# Design review: a minibinder against a DUF4180 domain-containing protein

The target was a DUF4180 domain-containing protein from the Terrabacteria group.

Target sequence: MTTTLETIHDVPVLMCAAEGGRIARESDALDLIGDAGYQGAGWVVVPVERFDEAFFELRTRVAGDIVQKFVQYGVRLAVIGDISRHTEASSSLRDFVRECNRGRQTWFLTDLDELRDRLRG

Starting binder sequence: MSKEEKLKILKKEFLEYIKEYPDDLEKDSAVILFFMFGVGEEYDLTKEEKKEIAKEFYKLLEENIKDFDKIKDRIKRYIKIFLR

The two are predicted to dock like this:
């Protein structure tokens, strides 16, 4: 219904649909992490539409709580979509997104083409 | 809330956080930025308060993370970003 296993440059990826339940808390992350493990995916790819505004407001700690679970269980997370209205409103979020994108655990990317490019190398 | 109260609460929360997830911090310490930026905005920390709490966070990491030297430079970078 809401996830599809795909392979991108030999990397198994669990792709979430834009439509579906909100990913707002730790238990939502654990569900996705479990699905990824069951299907053998090392990445979960989530469109920005699946998140509430609170995810992009650092003061709420929603993003931190969710991302921490992905780190804990060794599953990588890619958030796909345009978040410029959030990063323009918060320099802290912009700095955070930039630091995440420097690593290999959590990515905030504009579209799937950027994801495919990053997974190639 | 007074500076003293903020510092006390945040040190306790941070200590609990890093003790729960020490292995995660060795793998990817970027979640420390989540914690730092989150509390900075949640408590509306002033620049002086950020400086003080960053010193305490660094001390807590140094005291509680087994292989802190492996993440030390990353933590210093995160603190620099936090204090910007």
């Amino acid at each position: 219904m809401t996830t599809t296993l795909e392979t991108i440059h030999d990397v198994p990826v669990l792709m979430c649909a834009a439509e579906g339940g909100r990913i707002a808390r730790e238990s939502d992350a654990l569900d996705l992490i479990g699905d990824a493990g069951y299907q053998g995916a090392g990445w979960v790819v989530v469109p920005v539409e699946r998140f509430d505004e609170a995810f992009f407001e650092l003061r709420t700690r929603v993003a931190g709580d969710i991302v921490q679970k992905f780190v804990q269980y060794g599953v990588r997370l890619a958030v796909i979509g345009d978040i410029s209205r959030h990063t323009e409103a918060s320099s802290s979020l912009r700095d955070f997104v930039r630091e995440c994108n420097r690593g290999r655990q959590t990515w905030f990317l504009t579209d799937l083409d950027e994801l495919r490019d990053r997974l190639r190398g | 809330m007074s500076k003293e109260e903020k510092l006390k609460i945040l040190k306790k929360e941070f200590l609990e956080y890093i003790k729960e997830y020490p292995d995660d911090l060795e793998k990817d310490s970027a979640v420390i930025l989540f914690f730092m930026f989150g509390v900075g905005e949640e408590y509306d920390l002033t620049k002086e308060e950020k400086k003080e709490i960053a010193k305490e966070f660094y001390k807590l990491l140094e005291e509680n993370i087994k292989d802190f030297d492996k993440i030390k430079d990353r933590i210093k970078r995160y603190i620099k970003i936090f204090l910007r």

All structures and binding effects described here were computed, and none was measured in an experiment.

## Contacts with target Gln68, Leu58 and Val71

The first variant combined Tyr21His and Phe35Gln. Binder Tyr21 had rested against target Gln68, while Phe35 had only grazed target Arg61. The pair came out behind the starting sequence in the prediction. His21 still met Gln68 and Gln35 settled against Arg61, but binder Leu33 and Phe37 lost contact with target Phe96 and Leu58, respectively. Looser hydrophobic packing may explain the loss, which could not be assigned to either substitution.

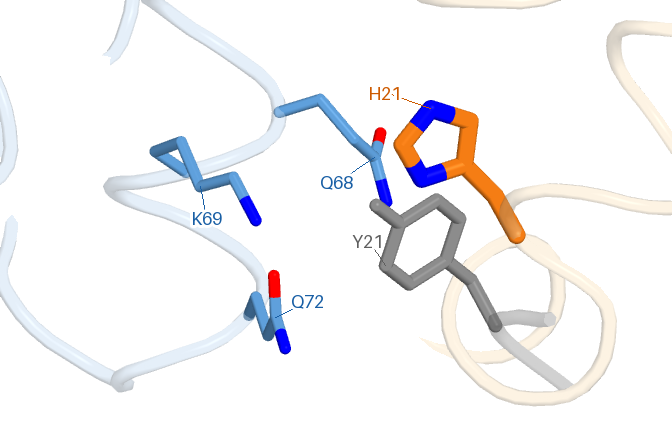
Tyr21His beside target Gln68, Lys69 and Gln72, with the old side chain in gray, the new one in orange and target residues in blue. Here and below, any dashes link polar atoms that lie close in one sampled model; the discussion ignores those that don't recur across predictions.

Phe37Lys replaced a ring on the binder's third helix that lay against target Leu58, Ser92 and Asp95. Predicted binding was weaker. The variant could not be placed reliably on the target, suggesting that a flexible, charged chain was a poor replacement for the nonpolar ring, even with an acid nearby.

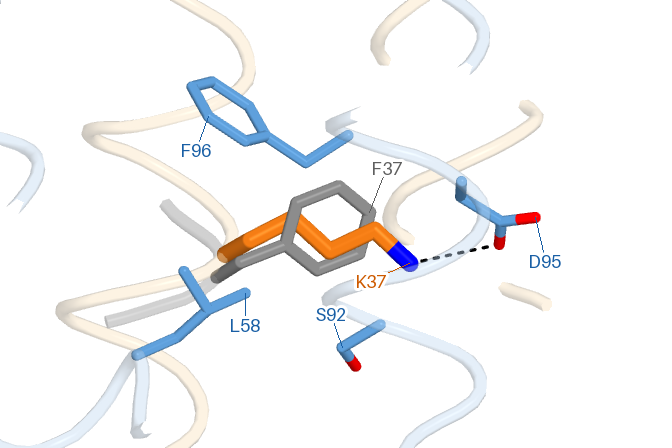
Phe37Lys with target Leu58, Ser92, Asp95 and Phe96.

Lys27Asn shortened a second-helix side chain that had brushed target Val71 and Gln72. This variant was inferior by the score. Asn27 made no lasting contact, and binder Glu41 lost its hydrogen bond to target Ser92. Lysine's reach may have helped seat the binder, though so light a contact hardly explained the result.

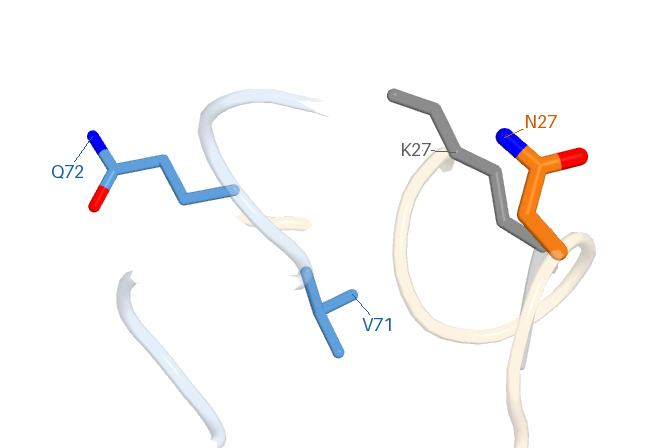
Lys27Asn near target Val71 and Gln72.

## Around target Arg59, Arg61 and Gln105

The next variant paired Tyr21His with Glu41Arg. Binder Tyr21 had contacted target Gln68; Glu41, on the third helix, had lain against target Arg59 and hydrogen-bonded to its backbone and to Ser92. Predicted affinity was far lower, and no dependable bound arrangement emerged. A long, positive side chain plausibly fitted badly beside Arg59, although its effect was not separated from that of His21.

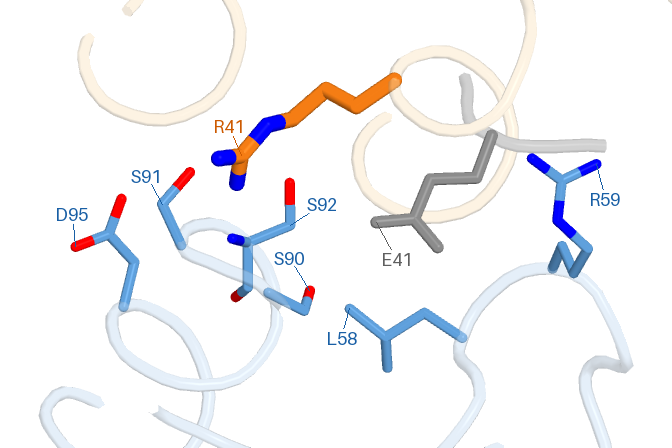
Glu41Arg, laid onto the parent's pose, with target Leu58, Arg59, Ser90, Ser91, Ser92 and Asp95.

Glu41Val alone put a small, branched side chain in place of the same hydrogen-bonding glutamate. Predicted binding was essentially unchanged. Val41 stayed against target Arg59 without the hydrogen bonds, and binder Asp44 lost its salt bridge to that arginine. These polar links thus seemed dispensable if a compact residue filled the spot. The parent sequence kept Glu41.

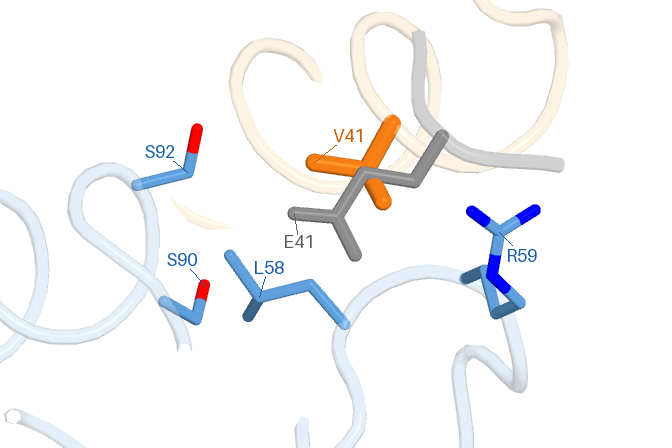
Glu41Val with target Leu58, Arg59, Ser90 and Ser92.

Leu33Ala and Glu41Lys were then tested together. Binder Leu33 had covered target Phe96 and Glu99, and Glu41 had engaged Arg59 and Ser92. The variant came out far behind in the prediction, with its position on the target uncertain. Lost nonpolar surface, a long cation beside Arg59, or both could have been responsible.

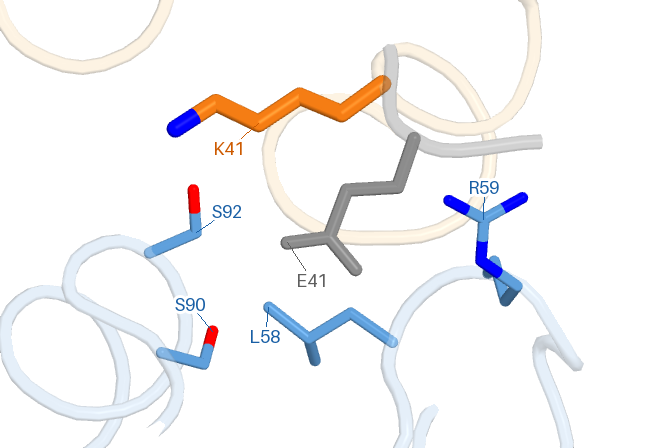
Glu41Lys, laid onto the parent's pose, with target Leu58, Arg59, Ser90 and Ser92.

Val39Tyr enlarged a third-helix residue that had only skimmed target Arg61. The score put it level with the parent sequence, and it was not kept. Tyr39 leaned on Arg61, but binder Phe34 and Phe37 both drew away from target Leu58, so the gain and losses may have cancelled.

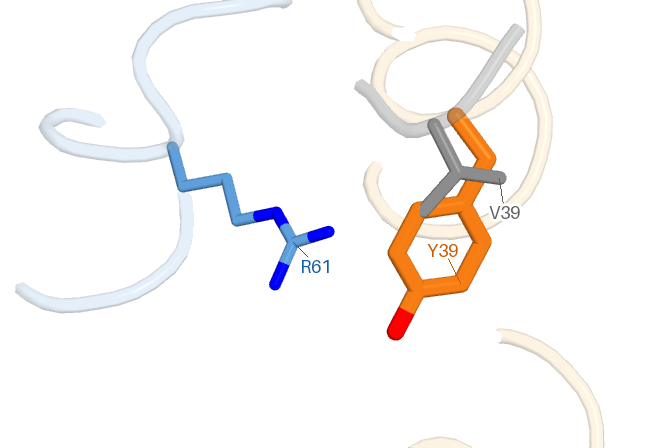
Val39Tyr beside target Arg61.

Asp28Gln altered a binder loop residue that had touched target Gln105. Predicted affinity was lower. Gln28 found no stable partner, and neighboring contacts shifted: binder Ala30 reached Gln105 and Tyr17 hydrogen-bonded to target Arg61, while Phe34 left target Leu58. The short aspartate may have held the loop in a more suitable shape.

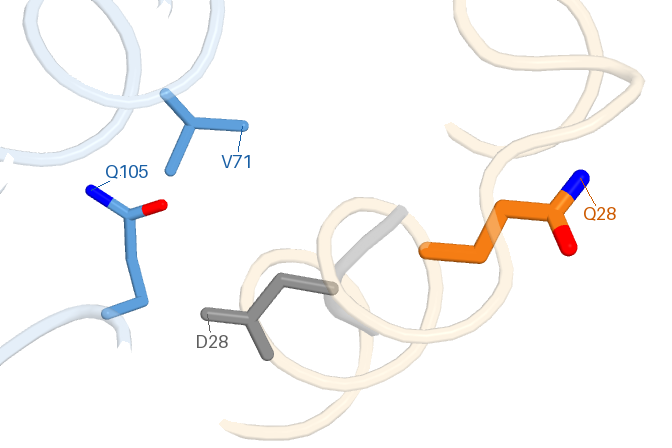
Asp28Gln with target Val71 and Gln105.

Glu41Tyr brought an aromatic ring to the binder site that had engaged target Arg59 and Ser92. By the score it was far inferior, and the model could not settle on a bound structure. Because tyrosine is uncharged, repulsion could not account for every loss here. Limited room was a likelier common cause, consistent with valine being tolerated.

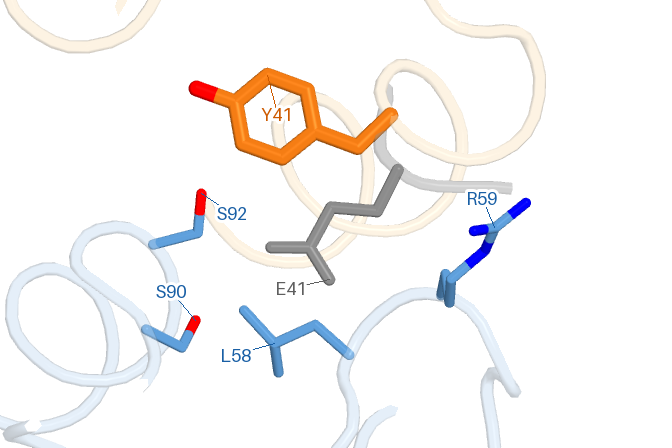
Glu41Tyr with target Leu58, Arg59, Ser90 and Ser92.

## The target's Gln68 helix and Arg61 loop

Asp24Val changed a second-helix residue that had hydrogen-bonded to target Gln68 and sat against Val71 and Gln72. Predicted binding was stronger, and the variant became the parent sequence. Val24 gave up the hydrogen bond but nestled against the same residues. A nonpolar side chain probably suited Val71 and the glutamines' methylene groups better than a carboxylate, which is costly to remove from water.

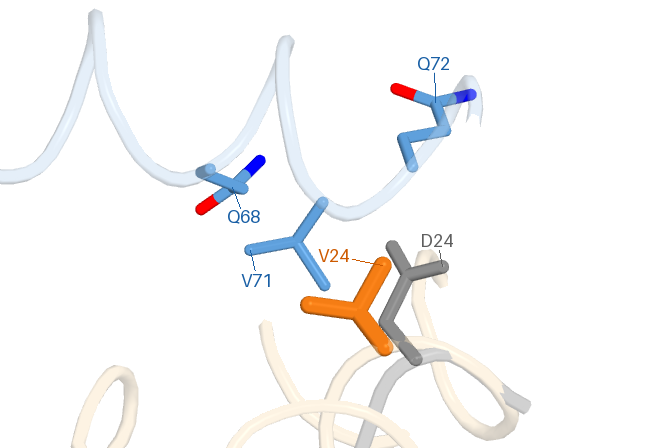
Asp24Val with target Gln68, Val71 and Gln72.

Val39Ile added a carbon to the binder residue at the fringe of target Arg61. Predicted affinity hardly moved, so Val39 stayed. Isoleucine made the same glancing contact, apparently burying little extra surface.

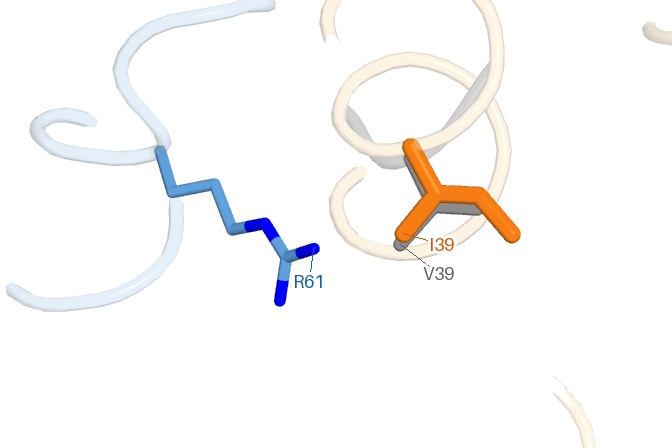
Val39Ile next to target Arg61.

Val31Leu and Gly38Ala came together on the third helix. In this parent sequence, binder Val31 had just reached target Val71, and Gly38 had lightly met Leu58 and Arg59. The variant came out far ahead in the prediction, and both substitutions were carried forward. Leu31 fitted against target Val67, Gln68 and Val71, while Ala38 remained in light contact, now also with Arg61. Binder Phe34 gained target Arg61 but lost Val67, and Leu33 lost target Phe96. Leucine may have filled a gap and alanine may have steadied the helix, but neither was tested alone.

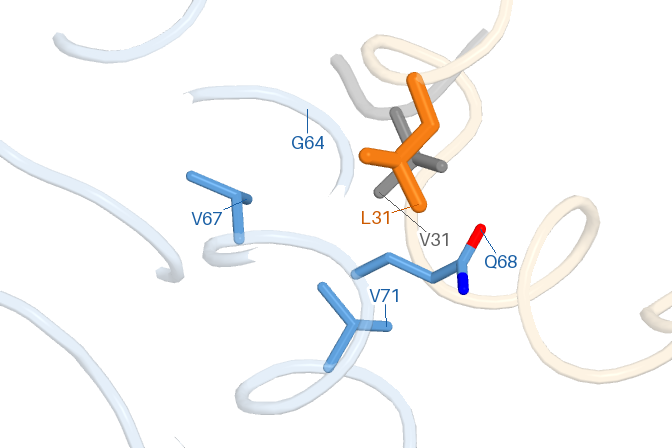
Val31Leu with target Gly64, Val67, Gln68 and Val71.

Val39Ala trimmed the binder side chain bordering target Arg61. The prediction showed no real difference, and the parent sequence was retained. Ala39 had no persistent contact; together with the tyrosine and isoleucine results, this suggested that the position contributed little.

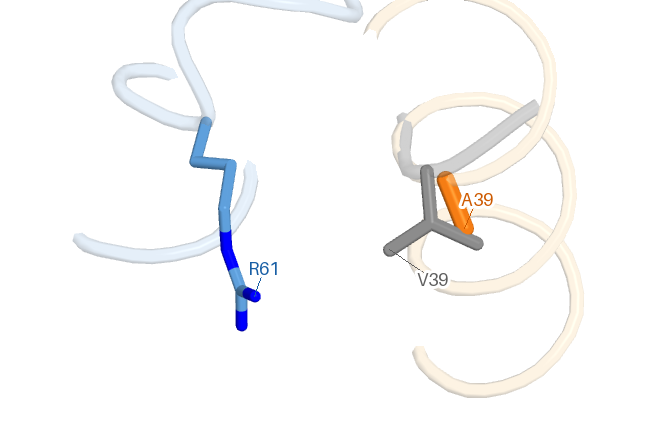
Val39Ala near target Arg61.

## The aromatic side chains

Phe37Tyr added a hydroxyl to the binder ring lying against target Leu58, Ser92 and Asp95. Predicted affinity was lower than for the parent sequence. Tyr37 kept those contacts and even hydrogen-bonded to Asp95. That bond may not have repaid the cost of stripping water from the hydroxyl; as with lysine, added polarity seemed unwelcome here.

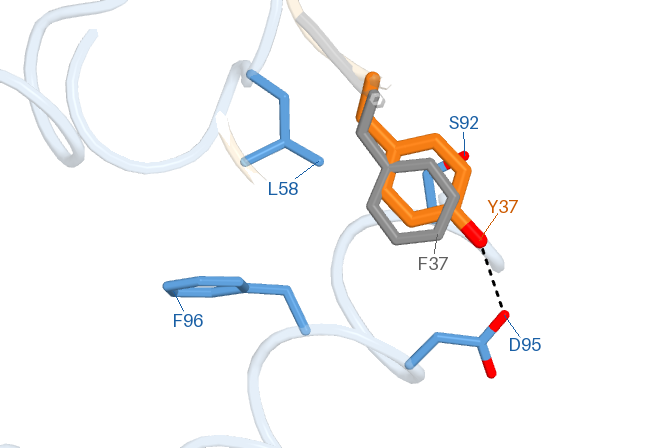
Phe37Tyr with target Leu58, Ser92, Asp95 and Phe96.

Phe34Trp enlarged a third-helix ring that had contacted target Leu58, Arg61, Ala63, Gly64 and Phe96. It proved superior by the score and entered the parent sequence. Trp34 retained Arg61, Gly64 and Phe96, while binder Tyr21 gained a hydrogen bond to target Gln68 and Leu31 lost target Val71. The broad indole may have lain well over the surface left open by Gly64, though the contacts alone did not explain the gain.

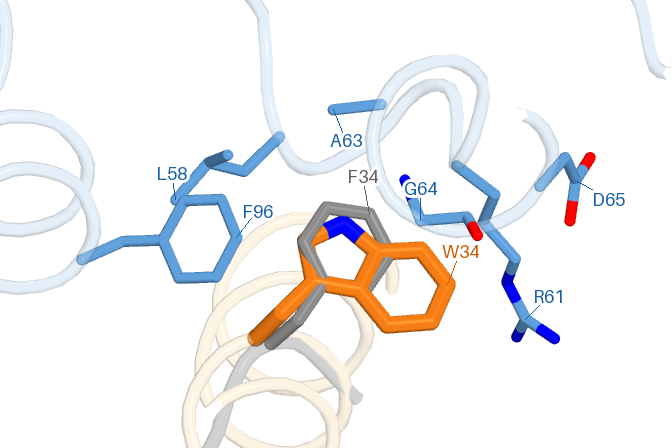
Phe34Trp with target Leu58, Arg61, Ala63, Gly64, Asp65 and Phe96.

Tyr17Ser removed a first-helix ring that had both pressed against and hydrogen-bonded to target Gln68. The variant fell behind in the prediction. Ser17 no longer held the target, and binder Tyr21 also lost its hydrogen bond to Gln68. Serine was probably too short to reach, and the two tyrosines may have supported each other.

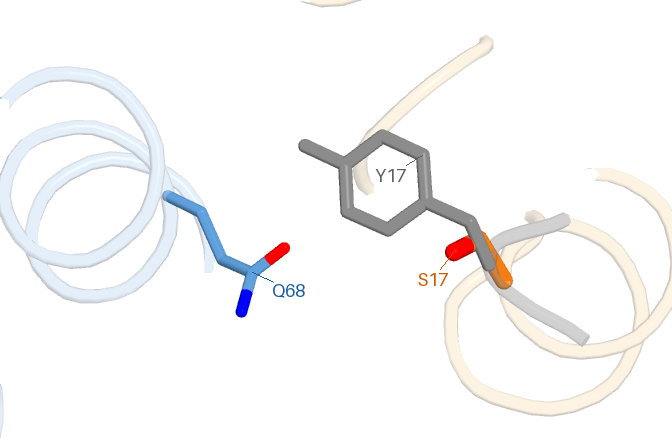
Tyr17Ser beside target Gln68.

## What the predictions favor

The best design carried Asp24Val, Val31Leu, Phe34Trp and Gly38Ala. Its predicted binding was far stronger than that of the starting sequence, and its interface was modelled with confidence.

Final binder sequence: MSKEEKLKILKKEFLEYIKEYPDVLEKDSALILWFMFAVGEEYDLTKEEKKEIAKEFYKLLEENIKDFDKIKDRIKRYIKIFLR

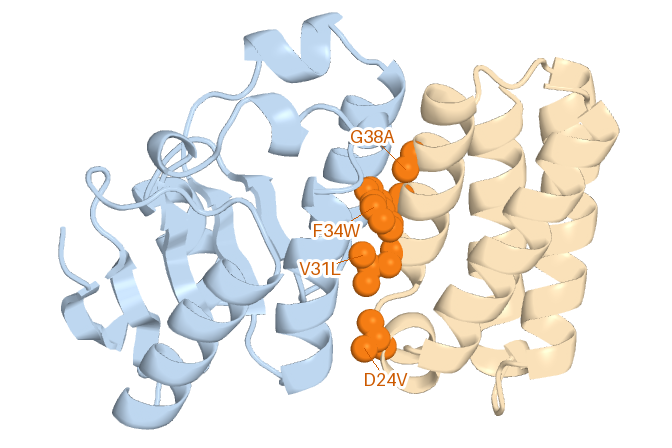
The final complex, with the target in pale blue, the binder in pale orange and side chains that differ from the start as orange spheres.

The predictions favored nonpolar packing along the target's Val67, Gln68 and Val71, supplied by binder Val24 and Leu31, the latter tested only alongside Ala38. They favored a large aromatic at binder position 34, over target Gly64 and Phe96, and a plain phenyl ring at 37, against target Leu58, Ser92 and Asp95. Binder Tyr17 and Tyr21 provided reach and hydrogen bonds to target Gln68, although Tyr21 was never changed alone.

At the edges, binder Glu13 and Glu42 formed salt bridges with target Arg61, and binder Arg77 with target Glu99, but these went untested. Binder Lys27 and Asp28 were preferred to the neutral amides tried, while position 39 accepted small and large residues alike. Beside target Arg59, binder position 41 suited glutamate or compact valine. The predictions argued against long or bulky side chains there, against added polarity at 37, and against shortening Tyr17.